The target is a DUF503 domain-containing protein from a Syntrophomonadaceae bacterium, and the sequence used here may be a single domain of it.

Target sequence: MFVAYGKAEIYLPYSQSLKDKRMLVKGVIDRLRKRFSISVAEIDCHELRQRSIIGFSLVSHQNRDLENFLHVIEETLYFYSDQMEITSFHYEINDVFTP

Its site spans a helix (H71, E74, E75, Y78), strand residues (Y11, E85 to F89, Y91) and loops (P13, Y14, S81 to M84), mixing acidic and aromatic side chains. The binder is a 94-residue minibinder that faces it with helices 2 and 4.

Starting design: GEEQRELLRQGLEALARFDFRLATKFLAQIFYLAIRYAGGEEYILELLEAFARAVERAPPEQKEAAELRLAHVRRVVAFALKRIEQVREARRRQ

The predicted pose of the binder on its target:
């Protein structure tokens, strides 16, 4: 079994309040959940008006499936580049649990 | 591709009206497709050039906000060009 996990670090130059940030981040998270079978949440910077770290994880029986999903996840985040800057996108894929 | 060219056309139309927020949205969509297709950065660069020209000609009441948005757009484009090349390199090695 292969497991992917990672995070995206985000800067929100136009966010003027925690409410603005949370609305945008929730929209991104909801879109990721709608498109993919993943665990996704804001995992850090919760009280920062202009920063967020979004964490995610997913599983597959094939490493290539995870690489493809991670590329599409990253691409989805770039769709929001009009409202935010993706400052980093990091992930790891591990082969775990031999059945 | 044709999809990116259409998005460029829409971005240029938005800039003609000094709708910098909308133009940035089209730029983000072109970037998204450029990563997916590992190409099409020429459309991003053309839209950035037009963006900068539109900011220079922006109405006085919009000028400061337009300059701030251009600064953001320049950072996004710089990042996009690096990521597109990285994706292109990775595909050549597969």
């Amino acid at each position: 079994m292969f497991v992917a996990y990672g995070k995206a670090e985000i800067y929100l130059p136009y966010s003027q309040s925690l409410k603005d940030k949370r609305m945008l981040v929730k929209g991104v998270i909801d879109r990721l959940r709608k498109r993919f079978s993943i665990s996704v949440a804001e995992i850090d910077c919760h009280e920062l008006r202009q920063r967020s770290i979004i964490g995610f994880s997913l599983v597959s029986h094939q490493n290539r499936d995870l690489e493809n999903f991670l590329h599409v996840i990253e691409e989805t985040l770039y769709f929001y580049s009009d409202q935010m800057e993706i400052t980093s996108f990091h992930y790891e894929i591990n082969d775990v649990f031999t059945p | 591709g044709e999809e990116q060219r259409e998005l460029l056309r829409q971005g240029l139309e938005a800039l003609a009206r000094f709708d910098f927020r909308l133009a940035t949205k089209f730029l983000a969509q072109i970037f998204y497709l450029a990563i997916r297709y590992a190409g099409g950065e020429e459309y991003i660069l053309e839209l950035l050039e037009a963006f900068a020209r539109a900011v220079e000609r922006a109405p006085p009441e919009q000028k400061e906000a337009a300059e701030l948005r251009l600064a953001h757009v320049r950072r996004v484009v710089a990042f996009a060009l690096k990521r597109i090349e990285q994706v292109r390199e990775a595909r050549r090695r597969q």

All structures and binding effects described here are predictions, and none has been measured. Each trial mutates the binder and is compared with the baseline, the best design up to that point.

## Trial 1: Q86->E

Q86->E, in helix 4, is predicted to be neutral. Neither side chain holds a steady contact with the target, which probably explains the tolerance. Elsewhere, binder K25 gains a salt bridge to target D82 and binder R69 a hydrogen bond to its backbone, without net benefit. The starting design remains the baseline.

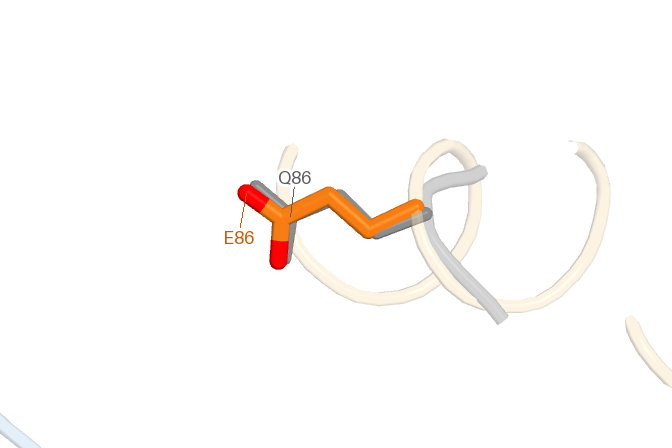
Binder Q86->E, with the old side chain gray and the new one orange; target residues, blue in these close-ups, are too distant to appear here. Only one of the repeated predictions is pictured each time, with dashes for its possible hydrogen bonds; a bond that most other predictions lack is treated as absent in the text.

## Trial 2: R69->M

R69->M, in helix 4, is predicted to weaken binding greatly. The arginine packs against target Y14, whereas the mutant cannot be placed reliably on the target. Methionine is long and flexible too, so the missing feature may be arginine's charged, hydrogen-bonding tip.

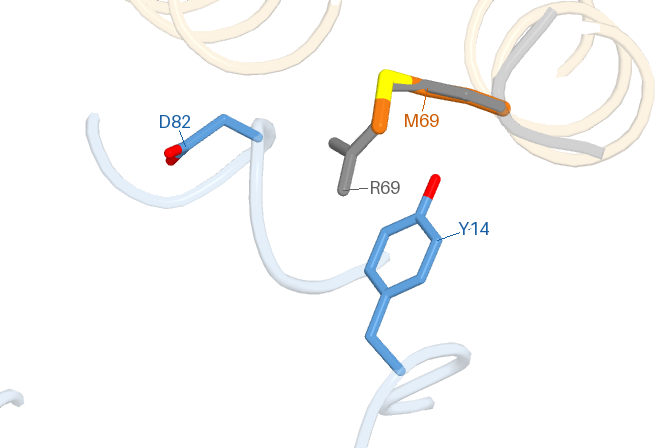
Binder R69->M laid onto the earlier pose, with target Y14 and D82.

## Trial 3: L68->E

Next door, L68->E is predicted to be strongly deleterious. The leucine only grazes target Y14, yet with glutamate no dependable binding arrangement emerges. So light a contact hardly explains the loss, and the added negative charge may be unwelcome near an acidic site.

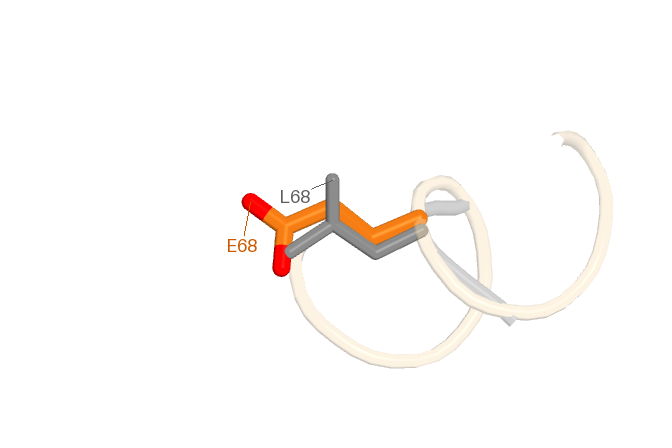
Binder L68->E laid onto the earlier pose, with no target residue near enough to draw.

## Trial 4: R75->I

R75->I is predicted to weaken binding. From helix 4, the arginine lies against target E85 and forms a salt bridge with it. Isoleucine is short and uncharged, so it cannot make that pairing, and the mutant's placement is uncertain.

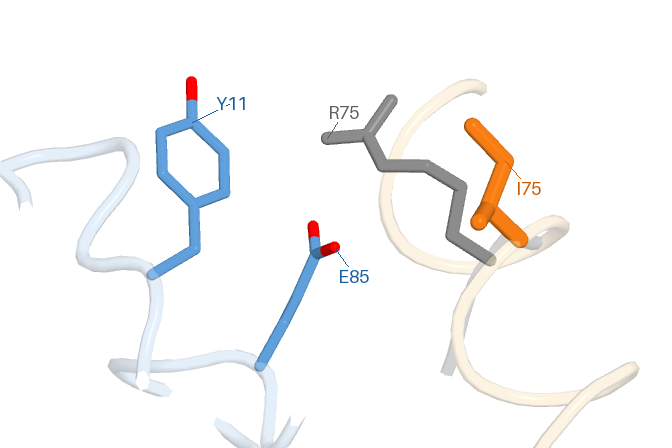
Binder R75->I laid onto the earlier pose, with target Y11 and E85.

## Trial 5: F31->A and G39->R

Together, F31->A in helix 2 and G39->R in a loop are predicted to strengthen binding. F31 packs against target Y78 and S81, while alanine just brushes Y78. Position 39 has no steady contact before or after.

The surrounding interface rearranges. Binder Y32 moves from target F79 onto E74 and Y78, binder R21 gains a salt bridge to target D82, and binder A28 leaves target S81 and D82. Removing the bulky ring may let helix 2 settle differently, or the added charge may suit the acidic site, but the two effects cannot be separated. Both mutations enter the baseline.

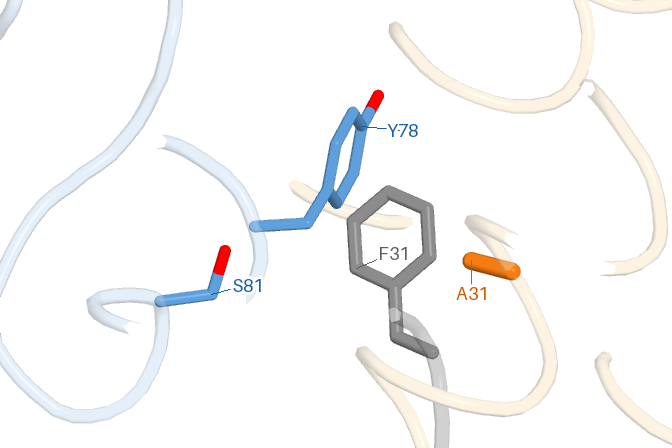
Binder F31->A, with target Y78 and S81.

## Trial 6: I35->L

I35->L, in helix 2, is predicted to be deleterious. Isoleucine rests on target Y78, and leucine reaches H71, E74 and E75 as well. However, binder Y32 comes off target E74 and Y78, and the salt bridge from binder R21 to target D82 disappears. The new packing, here and elsewhere, apparently does not make up for these losses.

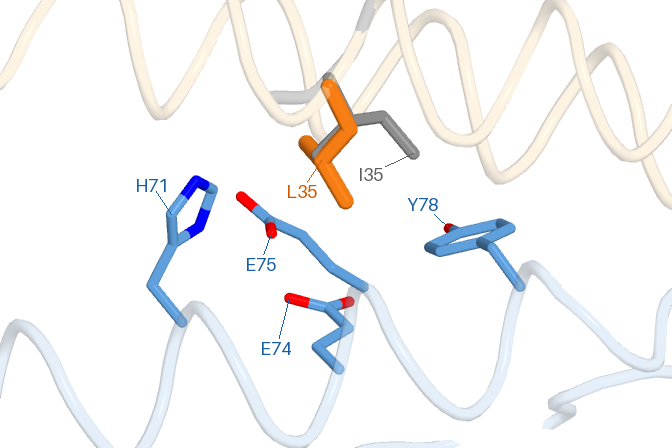
Binder I35->L with the old binder laid onto the new pose, beside target H71, E74, E75 and Y78.

## Trial 7: I35->N

I35->N is predicted to weaken binding. Asparagine replaces the packing on target Y78 with a hydrogen bond, and binder F79 loses contact with target T87. Taken with the leucine result, this suggests that both isoleucine's nonpolar surface and its shape matter.

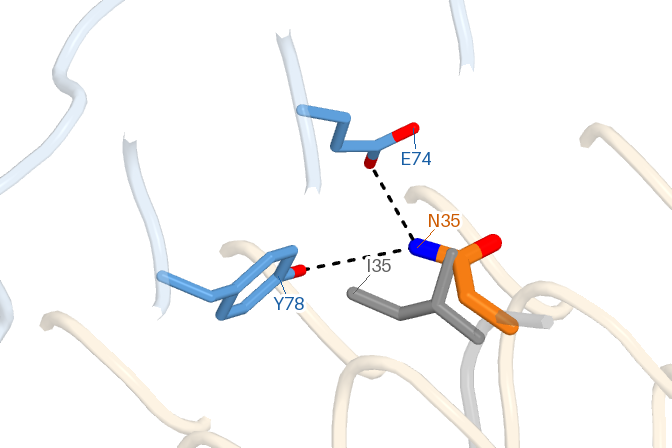
Binder I35->N, with target E74 and Y78.

## Trial 8: R83->K

The conservative mutation R83->K, in helix 4, is predicted to be highly deleterious. Arginine forms a salt bridge with target E74, and the lysine variant has no well-defined position on the target. Since the charge is retained, arginine's longer reach or broader hydrogen-bonding group is probably what counts.

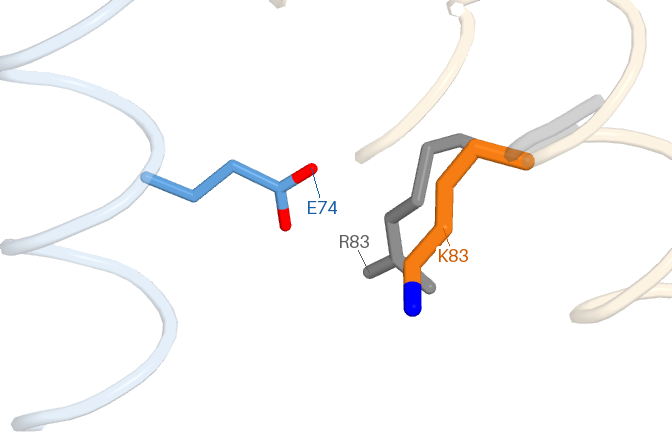
Binder R83->K laid onto the earlier pose, with target E74.

## Trial 9: R75->K

R75->K is predicted to weaken binding. Lysine loses the packing and salt bridge with target E85 and finds no lasting replacement. The binder shifts: its R21 trades the salt bridge with target D82 for a backbone hydrogen bond and contact with Y14, and its Y32 leaves target E74 and Y78. With isoleucine also disfavored, this position seems to need arginine itself.

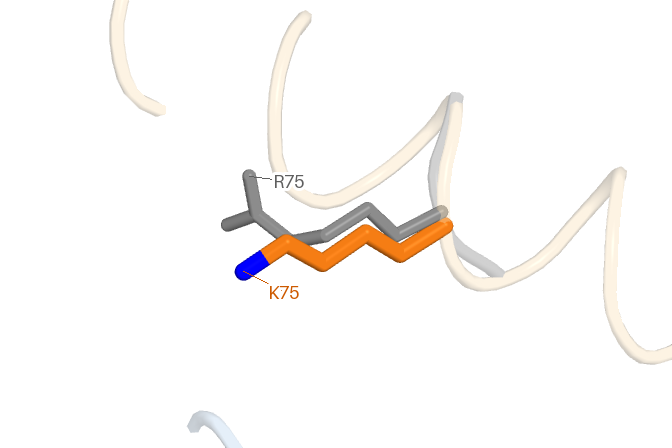
Binder R75->K with the old binder laid onto the new pose and no target residue close enough to show.

## Trial 10: R21->M

R21->M, in helix 2, is predicted to weaken binding sharply. Methionine cannot keep arginine's salt bridge to target D82, and the modelled complex becomes unreliable. That charge pair may anchor this end of the helix.

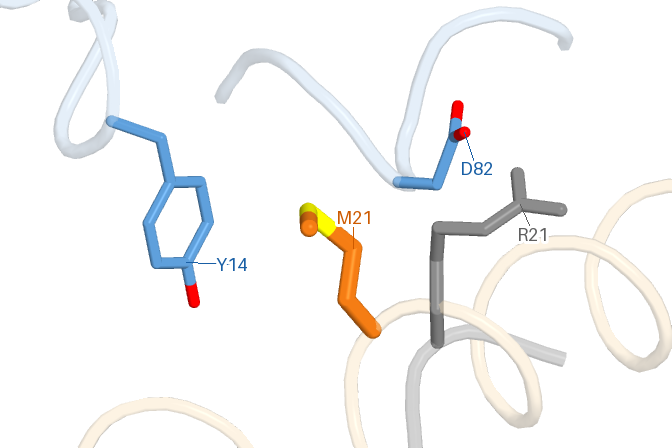
Binder R21->M, with target Y14 and D82.

## Trial 11: R21->E

Reversing the charge with R21->E is predicted to be strongly deleterious. An acid now stands where arginine pairs with target D82, and no convincing pose is found. Repulsion may contribute, although the methionine result suggests that losing the positive charge is enough.

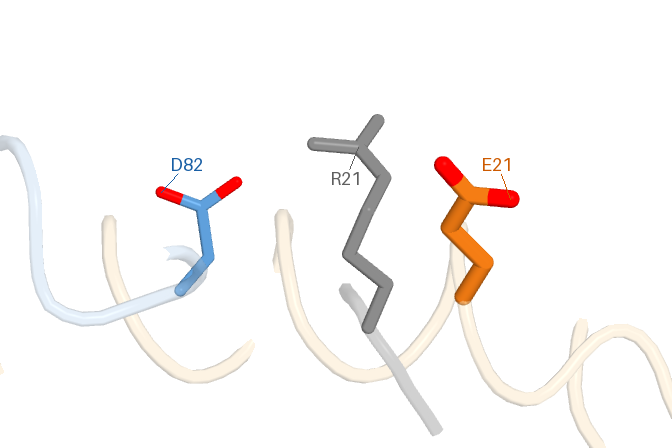
Binder R21->E, with target D82.

## Trial 12: L68->K

L68->K is predicted to strengthen binding greatly. Where leucine merely skims target Y14, lysine packs against it and hydrogen-bonds to the backbone of target P13. Lysine offers a long nonpolar stem for the ring and an amine that can donate to a backbone carbonyl. Glutamate has neither that donor nor the positive charge, which may explain its opposite effect. K68 joins the baseline.

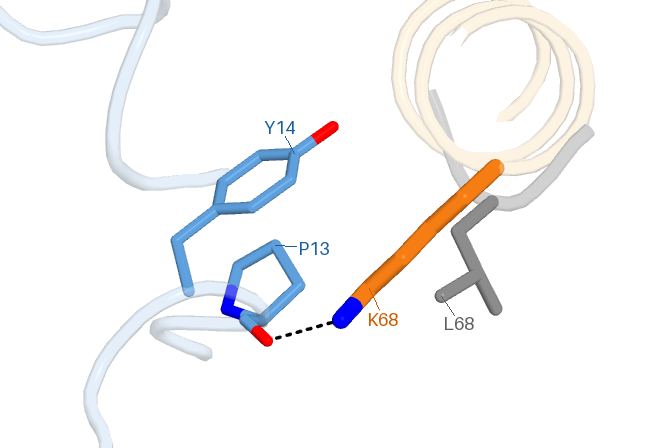
Binder L68->K, with target P13 and Y14.

## Trial 13: K25->E

K25->E, in helix 2, is predicted to be severely deleterious. The lysine lies against target D82, while the glutamate variant cannot be positioned with confidence. As at binder position 21, an acid facing this aspartate is likely to be repelled.

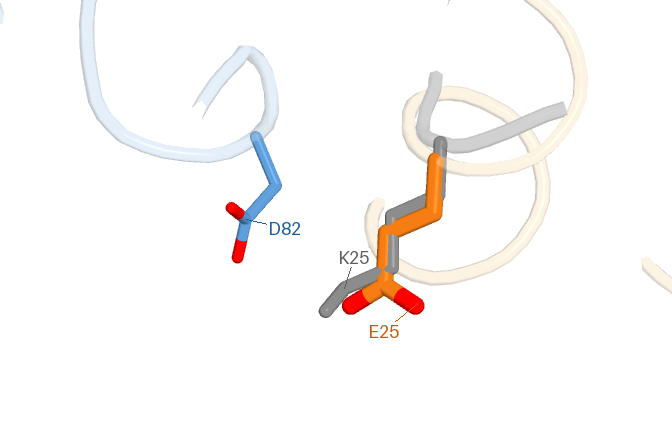
Binder K25->E, with target D82.

## Trial 14: A28->G

A28->G, in helix 2, is predicted to be beneficial. Alanine packs on target Y78, whereas glycine makes only faint contact with Y78 and S81, and binder T24 now rests on target S81. Glycine usually costs helix stability, but removing the methyl group may let the helix sit closer here. G28 is carried into the baseline.

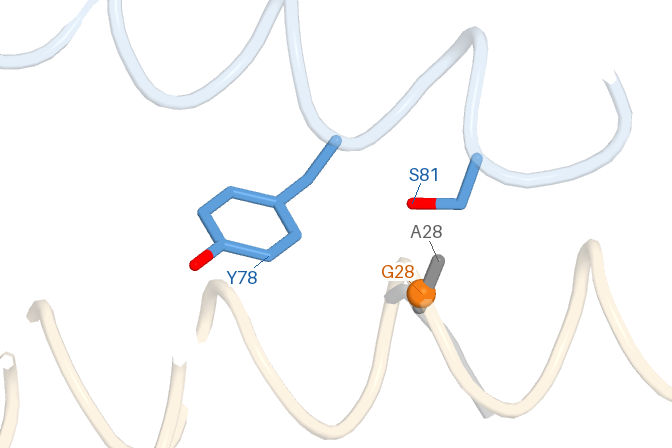
Binder A28->G, with target Y78 and S81.

## Trial 15: R69->L

R69->L is predicted to weaken binding substantially. In this baseline, arginine packs on target Y14 and hydrogen-bonds to both Y14 and the D82 backbone. Leucine keeps only the packing, and binder K68 also loses its bond to target P13. As with methionine, nonpolar contact alone appears insufficient.

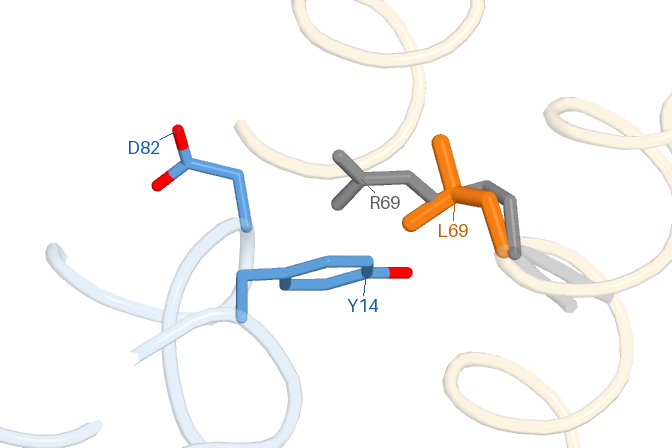
Binder R69->L, with target Y14 and D82.

## Trial 16: R21->W

R21->W is predicted to be strongly deleterious. Tryptophan still lies against target D82 and adds contact with Y14, but the salt bridge is gone. Binder K68 also lets go of target P13 and Y14, and binder T24 of target S81. Every replacement tried here removes the positive charge, the likeliest common cause.

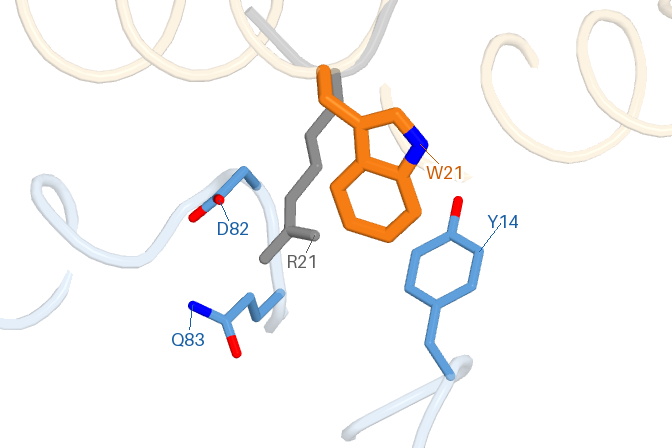
Binder R21->W, with target Y14, D82 and Q83.

## Trial 17: H72->G

H72->G, in helix 4, is predicted to weaken binding greatly. The histidine nestles among target P13, Y14, M84 and E85, hydrogen-bonding to E85 and the S81 backbone. Glycine retains only a trace of contact with E85, and binder R69 loses its hydrogen bond to target Y14. The ring probably both fills this space and satisfies its polar groups.

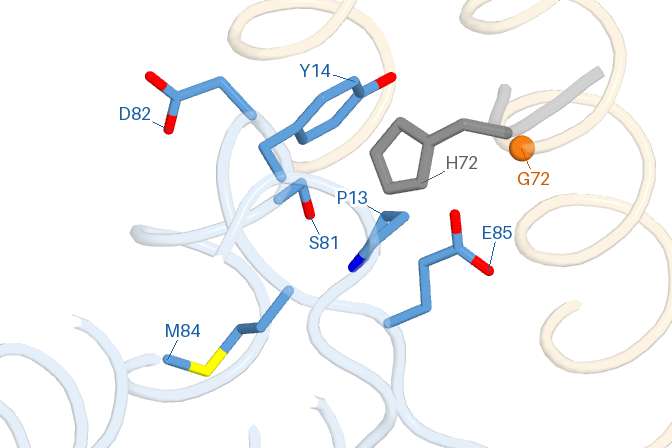
Binder H72->G, with target P13, Y14, S81, D82, M84 and E85.

## Trial 18: I35->F

I35->F is predicted to be deleterious. Isoleucine here packs on target E74 and Y78. Phenylalanine extends this to H71 and E75 and adds a backbone hydrogen bond with H71. Meanwhile, binder Y32 loses its own bond to the target H71 backbone, and binder R21 and T24 lose packing on target D82 and S81, respectively. Like leucine, it seems to gain local contact at the expense of the helix's overall fit.

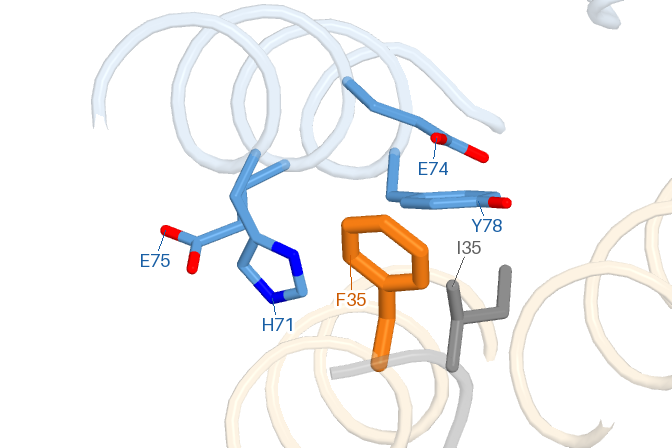
Binder I35->F, with target H71, E74, E75 and Y78.

## Trial 19: F79->S

F79->S, in helix 4, is predicted to be neutral. Phenylalanine covers the target strand from I86 to F89, while serine instead touches and hydrogen-bonds to target E85. Other interactions drop out, including the hydrogen bonds from binder K68 to target P13 and from binder H72 to target E85. The contacts do not readily explain the tolerance, and the baseline keeps F79.

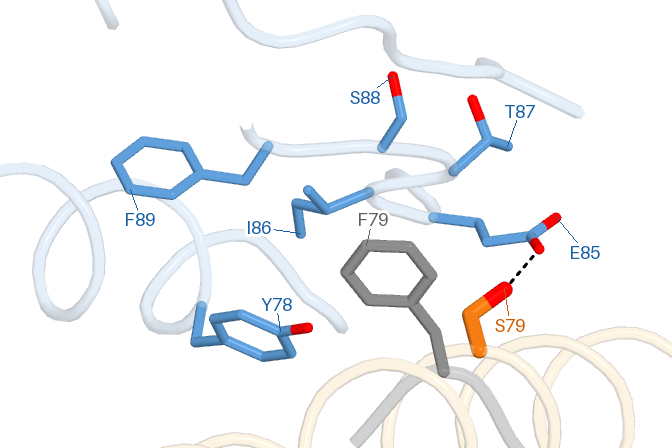
Binder F79->S, with target Y78, E85, I86, T87, S88 and F89.

## The resulting design

The best design carries A28->G, F31->A, G39->R and L68->K. Its interface is modelled with confidence, and it is predicted to bind much more strongly than the starting design.

Final sequence: GEEQRELLRQGLEALARFDFRLATKFLGQIAYLAIRYARGEEYILELLEAFARAVERAPPEQKEAAEKRLAHVRRVVAFALKRIEQVREARRRQ

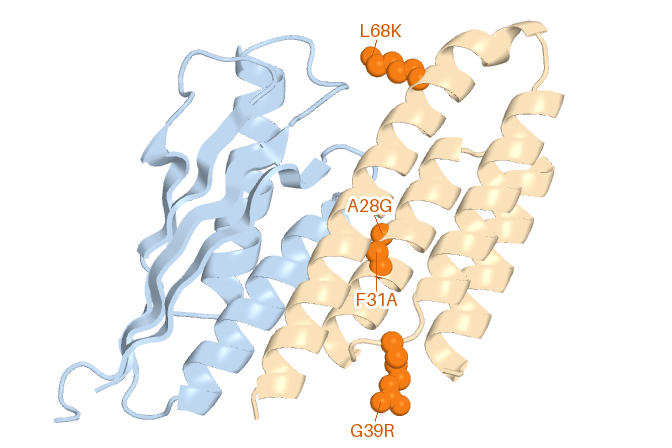
The whole final complex, with the target pale blue, the binder pale orange and the side chains that differ from the start as orange spheres.

## What this target wants

The predictions favor positive side chains facing the target's acids: binder R21 and K25 at D82, R75 at E85 and R83 at E74. Lysine does not stand in for arginine at binder positions 75 or 83. Around the target's P13 and Y14, they favor side chains that both pack and hydrogen-bond, namely binder K68, R69 and H72.

Opposite target Y78, the preferred binder surface has glycine at 28 and isoleucine at 35, with Y32 lying against the target helix. Alanine at 31 fits too, though it is tested only alongside R39. Binder positions 79 and 86 tolerate the mutations tried.

The predictions argue against acids at binder positions 21, 25 and 68, nonpolar replacements for R21, R69 or R75, and removal of the H72 ring. They also disfavor leucine, asparagine and phenylalanine at 35, where new local contacts come with losses elsewhere.